# Side-chain replacements in a nanobody against 4-hydroxybenzoyl-CoA thioesterase

The target is bacterial 4-hydroxybenzoyl-CoA thioesterase: MTQPVPALEAVQKILDPVFPGLMGVRLLTLEPERVIAELVVRPDLCTVGGILHGGAYMAFADTLGAVGTLINMPQGKRTTTTDSSTKFISGARVNSAVTGESIALHRGRTTMVWQTTIRSAEGKLCAVVTQTQLILEA

The starting nanobody, numbered sequentially along its chain: EVQLVESGGGLVQPGRSLTLSCAASGFTISNFILGWYRQAPGKQRELVAAILNGLTYYADSVKGRFTISRDNAKNSIYLQMNSLRPEDTALYYCAAFKLGPDNSREYWGQGTQVTVSS

Structure prediction before any mutation:
Amino acid sequence: MTQPVPALEAVQKILDPVFPGLMGVRLLTLEPERVIAELVVRPDLCTVGGILHGGAYMAFADTLGAVGTLINMPQGKRTTTTDSSTKFISGARVNSAVTGESIALHRGRTTMVWQTTIRSAEGKLCAVVTQTQLILEA
Amino acid sequence: EVQLVESGGGLVQPGRSLTLSCAASGFTISNFILGWYRQAPGKQRELVAAILNGLTYYADSVKGRFTISRDNAKNSIYLQMNSLRPEDTALYYCAAFKLGPDNSREYWGQGTQVTVSS
Repeated sequence: MTQPVPALEAVQKILDPVFPGLMGVRLLTLEPERVIAELVVRPDLCTVGGILHGGAYMAFADTLGAVGTLINMPQGKRTTTTDSSTKFISGARVNSAVTGESIALHRGRTTMVWQTTIRSAEGKLCAVVTQTQLILEA
Repeated sequence: EVQLVESGGGLVQPGRSLTLSCAASGFTISNFILGWYRQAPGKQRELVAAILNGLTYYADSVKGRFTISRDNAKNSIYLQMNSLRPEDTALYYCAAFKLGPDNSREYWGQGTQVTVSS
């Protein structure tokens, strides 16, 4: 079941003209505690060996944690990633898709912490990312 | 009672400007994703502009001409429309969204007509 179409569409459209849109991040679920998205493993997101680039995993997860923070934080503030730690576990083959699920571990006044689990279409764990988003005055 | 009320529409000549306003009551816009949509006769409603925490989106057809803004103190949303074209003729709606697991809040205005013709 998807979230209400207009809200998800609006956030997707905000992302489409910038780096998450360039990568092809497609949002599936937007909830205060959980953000789910899909990324198609295009050849231009891969290593020369035909698997999703480690940097693409990191950028995909960074997008989800940032989106989660944006929908939770007060208006008139901004956010930036101050820390991100990735465990790379398995490759994802070119022309497949991965699903990222980012869960809020902490939603505070000045920081939010997200853990993103990235899985292949078959459910295989590919990466786990923990990241901290700092909330700043605009 | 939640309400979004648009104003500022009208008949204008091509190349002119209009400012649409949307006054919110019954809730505070500061925690919402805000957007302006439009629907021309016989067409699907399209997202024209959106704003979330200072991040903005504009449809390609309006980039450089339209500006979305918000005034949290007046609990209002604006769309500045410059260099208007006949293709901008539509019913314009403001909308506000707040996400939740099962009970997302989605508020829509009734719309204000913008007509651009000679």

Every structure and every verdict on binding here comes from computation, not from experiment.

## P to L at position 101

What does P to L at position 101, in CDR3, do to the starting design? Predicted binding is essentially unchanged, so the start remains the incumbent. The proline only grazes target P32 and E33, and the leucine only grazes target P32 and R107, apparently finding little use for its extra hydrophobic surface.

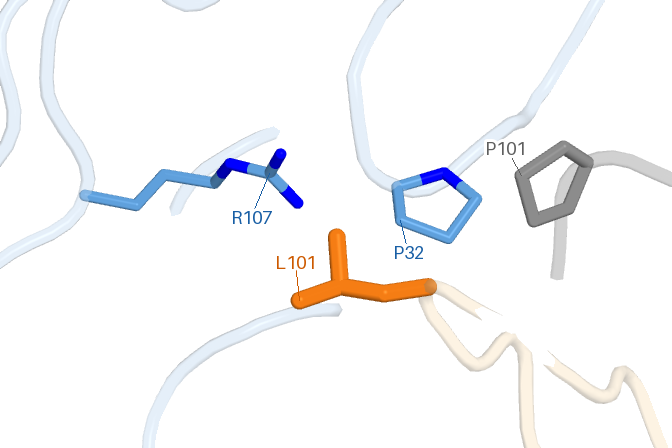
P to L at position 101, with the old binder laid onto the new pose, the old side chain gray, the new one orange, and target P32 and R107 blue. Throughout, dashed lines are the polar contacts of just the one model drawn; some don't hold up in repeat predictions, and the text doesn't count them.

## L to I at position 52 and L to P at position 99

How do L to I at position 52 and L to P at position 99 fare together? The variant scores level with the incumbent and is set aside. In CDR2, I52 rests against target L70, which the leucine only brushes. In CDR3, P99 keeps target L30 and I71 and adds E31. Binder I33 gains target A7, but binder N53 loses its hydrogen bond to the target L70 backbone, so gains and losses may cancel.

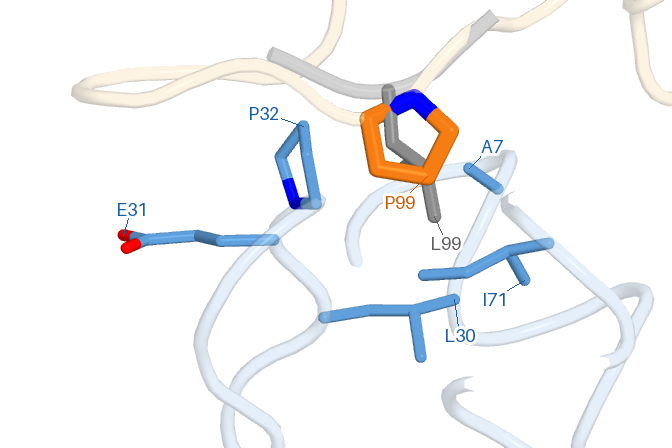
L to P at position 99, with target A7, L30, E31, P32 and I71.

## L to R at position 52 and P to T at position 101

What follows from L to R at position 52 with P to T at position 101? Predicted binding is greatly reduced. No reliable pose emerges, so the new contacts are unknown. Binder L52 lies near target V11, I14, L70 and I71, a hydrophobic patch that plausibly suits a charged arginine poorly, though the threonine may contribute.

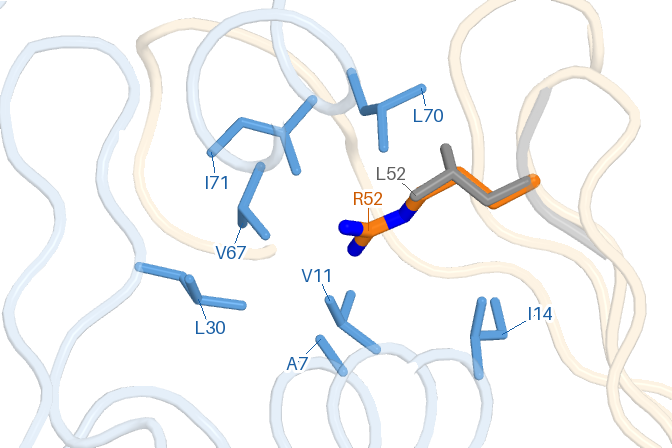
L to R at position 52, laid onto the earlier design's pose, with target V11, I14, L70 and I71.

## I to F at position 51 and F to K at position 97

Where does the calculation place I to F at position 51 plus F to K at position 97? It scores far below the incumbent, and the complex cannot be modelled with confidence. Binder F97 lies against target P6 and A7, which offer lysine no countercharge. Binder I51 hardly reaches target I14, so a ring there might instead disturb the nanobody's own packing. Either replacement could be responsible.

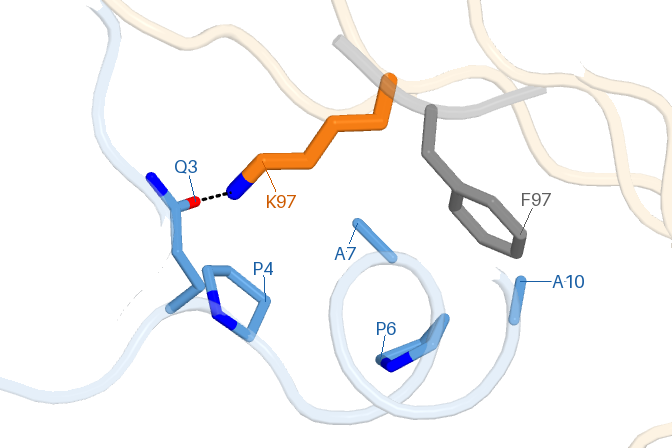
F to K at position 97, with target P4, P6, A7 and A10.

## L to P at position 99

What does L to P at position 99 do alone? Predicted binding is improved, and this variant becomes the incumbent. Leucine contacts target L30 and I71, whereas proline keeps only L30, and binder N53 loses its hydrogen bond to target L70. However, binder I33 gains target A7 and binder P101 gains target P32, suggesting that the loops settle better. The comparison also implies that isoleucine at position 52 offsets this benefit in the earlier pair.

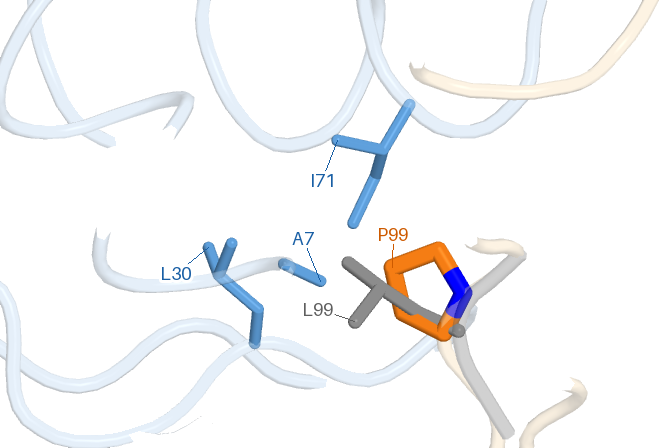
L to P at position 99, with target A7, L30 and I71.

## L to Y at position 52 and Y to W at position 57

How does the design respond to L to Y at position 52 and Y to W at position 57? The pair is strongly disfavored by the calculation. In the incumbent, L52 skims target V11, I14, L70 and Q75, while Y57 lies on target K13 and I14. Both replacements add bulk that may not fit, but without a dependable pose this remains a guess.

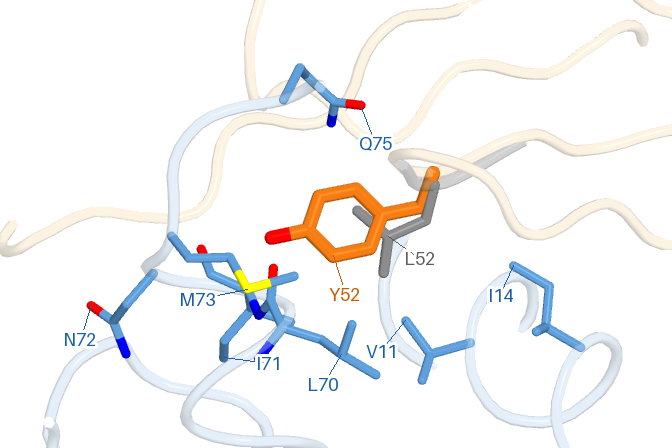
L to Y at position 52, laid onto the earlier design's pose, with target V11, I14, L70 and Q75.

## F to L at position 97 and R to I at position 105

What comes of F to L at position 97 with R to I at position 105? The variant is superior by the score, and both replacements are carried forward. L97 covers target P6 and A7 as phenylalanine does, so an aromatic ring seems unnecessary. Neither residue at position 105 touches the target consistently, and binder L47 loses target K13. These contacts do not explain the gain or show which replacement supplies it.

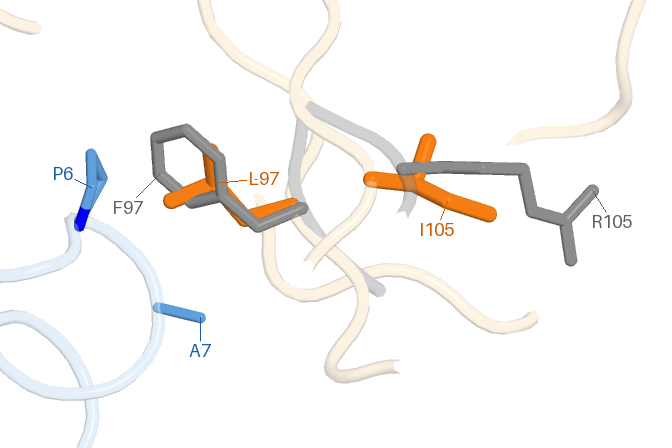
F to L at position 97 and R to I at position 105, with target P6 and A7.

## N to L at position 31 and L to F at position 52

What is the effect of N to L at position 31 and L to F at position 52? Together they are predicted to be very harmful. Yet light contacts become firmer: L31, in CDR1, meets target P74, and F52 presses on target V11, L70 and I71. The contacts alone do not explain the drop. Crowding at position 52 would fit the arginine and tyrosine results, although each of these variants carries a second replacement.

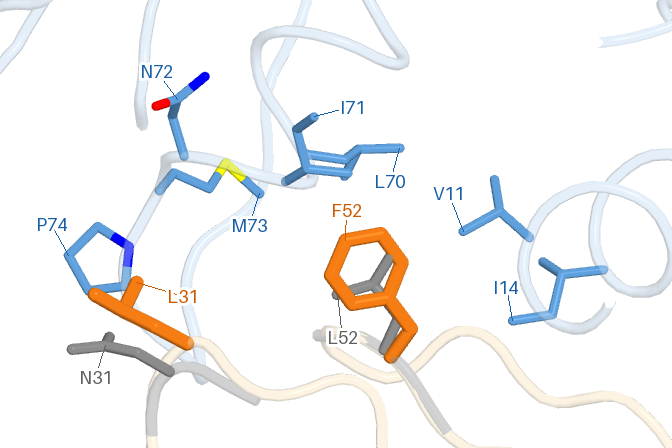
L to F at position 52 and N to L at position 31, with target V11, L70, I71 and P74.

## G to R at position 54 and S to D at position 104

How do G to R at position 54 and S to D at position 104 compare with the incumbent? The variant scores above it and takes its place. Glycine only brushes target Q75, whereas the long arginine reaches target A138. D104 stays loosely near target V5 and A7, and now L30. Binder N31 gains a hydrogen bond to the target Q75 backbone, while binder N53 loses target M73. The added contacts may account for the gain, but neither replacement is tested alone.

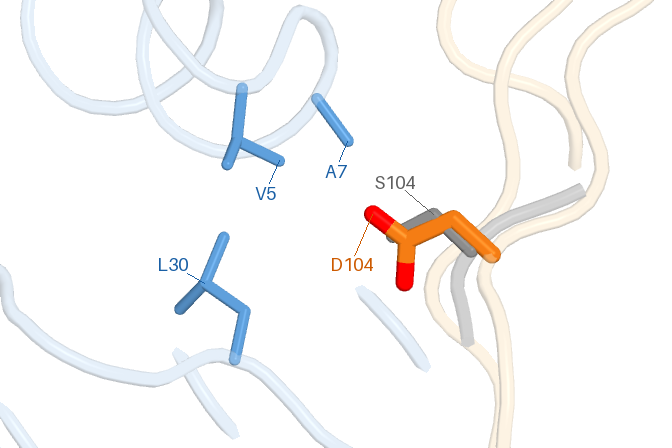
S to D at position 104, with target V5, A7 and L30.

## N to S at position 53

Does N to S at position 53 shift the prediction? It is predicted to be harmless but brings no gain, so the incumbent stays. N53 hydrogen-bonds to the backbone of target P74, G76 and K77, and engages target Q75 through packing and its own backbone. The shorter serine keeps only the K77 bond, and binder N31 loses its bond to target Q75. The full network therefore seems dispensable.

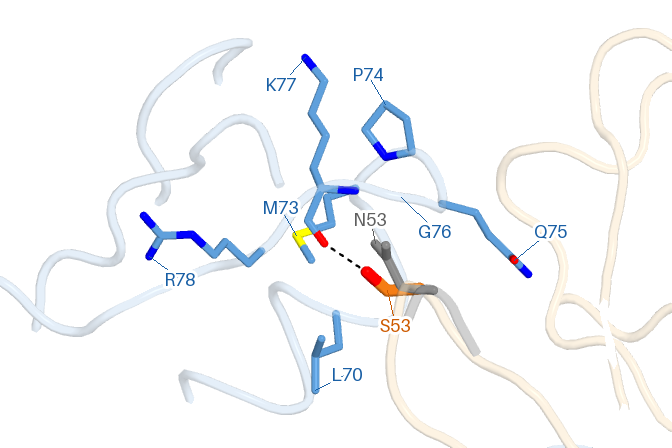
N to S at position 53, with target P74, Q75, G76 and K77.

## P to Y at position 99

What happens with P to Y at position 99? This variant is far inferior by the score. Tyrosine retains the contacts that proline now makes with target A7, L30 and I71, and adds hydrogen bonds to the target backbone at A7 and L8. Binder P101, however, loses target P32. The large ring may displace the loop at a cost that the new bonds cannot repay.

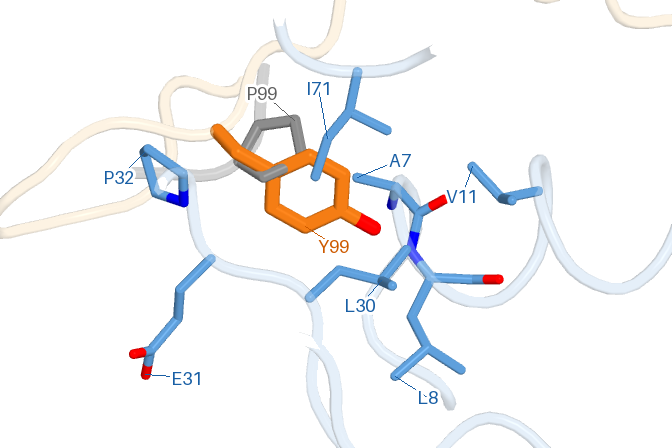
P to Y at position 99, with target A7, L8, L30, P32 and I71.

## N to R at position 31

How does N to R at position 31 score? It roughly ties with the incumbent and is not kept. Arginine trades asparagine's hydrogen bond to the target Q75 backbone for one to the target N72 backbone, and leans on target P74. Binder S30 gains a backbone bond with target Q75, while binder N53 loses its bond to target K77. This looks like an even exchange along the target loop.

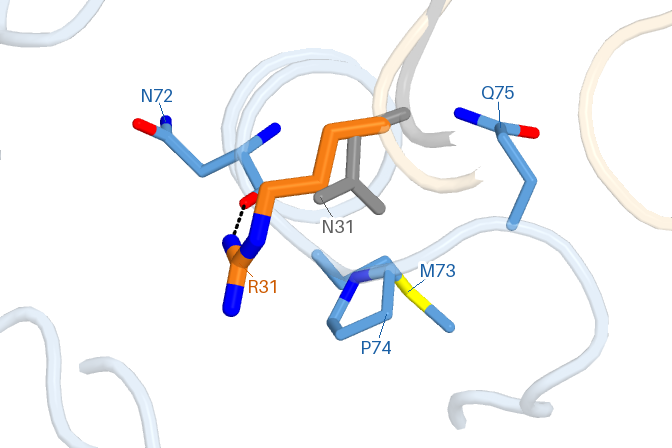
N to R at position 31, with target N72, M73, P74 and Q75.

## Y to E at position 57 and L to N at position 97

What do Y to E at position 57 and L to N at position 97 produce? Predicted binding is sharply reduced. E57 still contacts target K13 and I14 and adds P17, while N97 still contacts target P6 and A7. Binder N53 loses its backbone bond to target Q75. Polar groups now cover largely nonpolar surfaces, and the cost of shedding their water probably outweighs any attraction between glutamate and target K13. Each replacement's share is unknown.

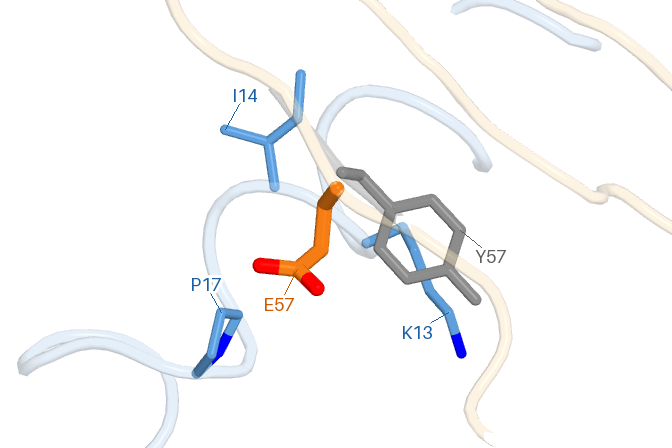
Y to E at position 57, with target K13, I14 and P17.

## R to M at position 54 and P to A at position 101

Where do R to M at position 54 and P to A at position 101 leave the design? Predicted binding is about unchanged, and the incumbent stands. Methionine reaches target A138 as arginine does, suggesting that positive charge is not essential there. Alanine loosens proline's contact with target P32, and binder N31 loses its bond to target Q75, with little apparent net cost.

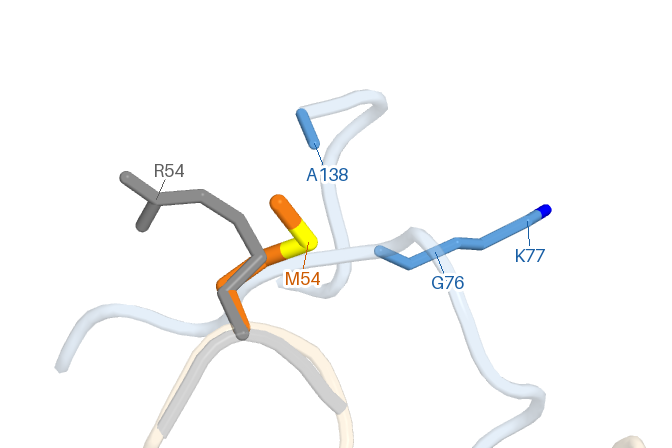
R to M at position 54, with target G76, K77 and A138.

## N to E at position 53 and E to D at position 106

How are N to E at position 53 and E to D at position 106 judged? They are disfavored by the calculation. E53 lies against target M73 and Q75 but keeps only the bond to the target G76 backbone, and the shorter D106 nearly loses target P6. Since serine at position 53 also sheds bonds without penalty, likelier causes are glutamate's charge near backbone carbonyls, the lost reach at position 106, or both.

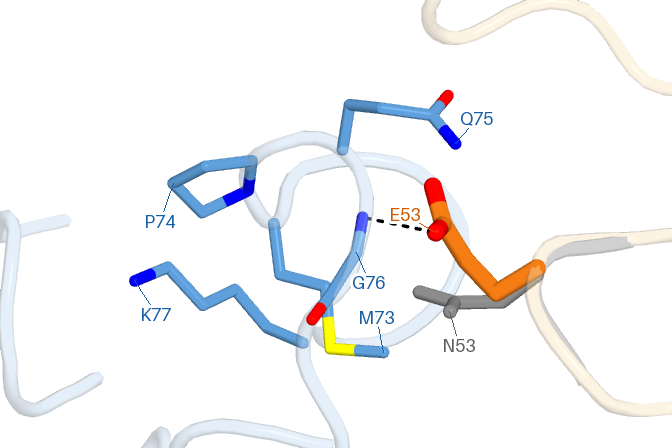
N to E at position 53, with target M73, P74, Q75, G76 and K77.

## P to I at position 99 and G to R at position 100

What results from P to I at position 99 with G to R at position 100? The variant scores about even with the incumbent, which is retained. Isoleucine preserves contact with target A7, L30 and I71 and adds E31. R100, like glycine, merely skirts the target, and binder N53 loses its backbone bond to target Q75. At least in this pairing, proline's ring seems replaceable by another compact hydrophobic side chain.

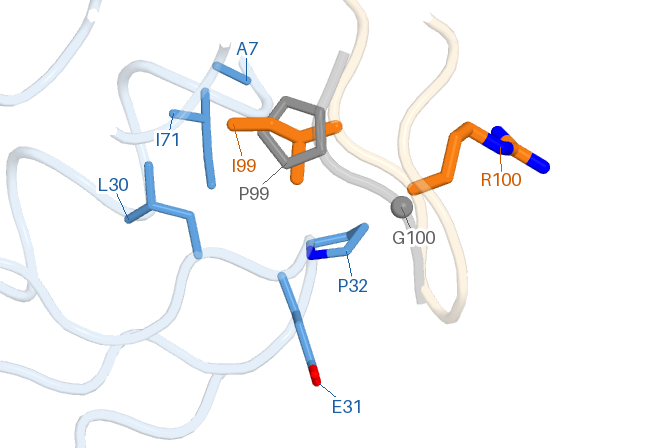
P to I at position 99 and G to R at position 100, with target A7, L30, E31, P32 and I71.

## What this target wants from a binder

The best design overall: EVQLVESGGGLVQPGRSLTLSCAASGFTISNFILGWYRQAPGKQRELVAAILNRLTYYADSVKGRFTISRDNAKNSIYLQMNSLRPEDTALYYCAALKPGPDNDIEYWGQGTQVTVSS

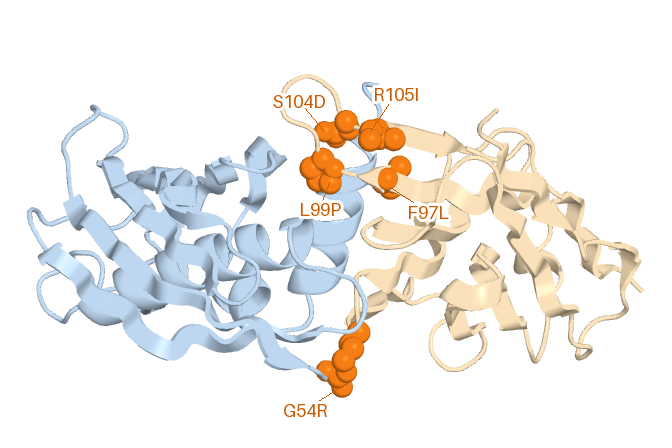
The whole final complex, with the target pale blue, the binder pale orange and the side chains that differ from the start as orange spheres.

This design scores far above the start, with a confidently predicted interface. It carries G to R at position 54, F to L at position 97, L to P at position 99, S to D at position 104 and R to I at position 105. Only the proline's benefit is shown in isolation.

The predictions favor mostly nonpolar cover for the target's helices. Binder L97, E106 and W108 gather on target P6, and binder I33, L97 and P99 on target A7. Binder L47, L55 and Y57 extend this cover across target A10, K13, I14 and L70. Position 99, which also faces target L30 and I71, does best with proline or perhaps isoleucine, and position 52 with leucine.

Along the target's P74 to K77 stretch, the predictions favor hydrogen bonding: a small neutral donor such as asparagine or serine at binder position 53, with binder N31 and R70 engaging target Q75. A long side chain at position 54, charged or not, reaches target A138.

The calculation disfavors tyrosine at position 99. On the less certain evidence of paired replacements, it also disfavors larger residues at 52, polar or charged ones at 97, glutamate at 53, and glutamate or tryptophan at 57. Extra contacts alone do not ensure better predicted binding, since size and polarity appear to matter as well.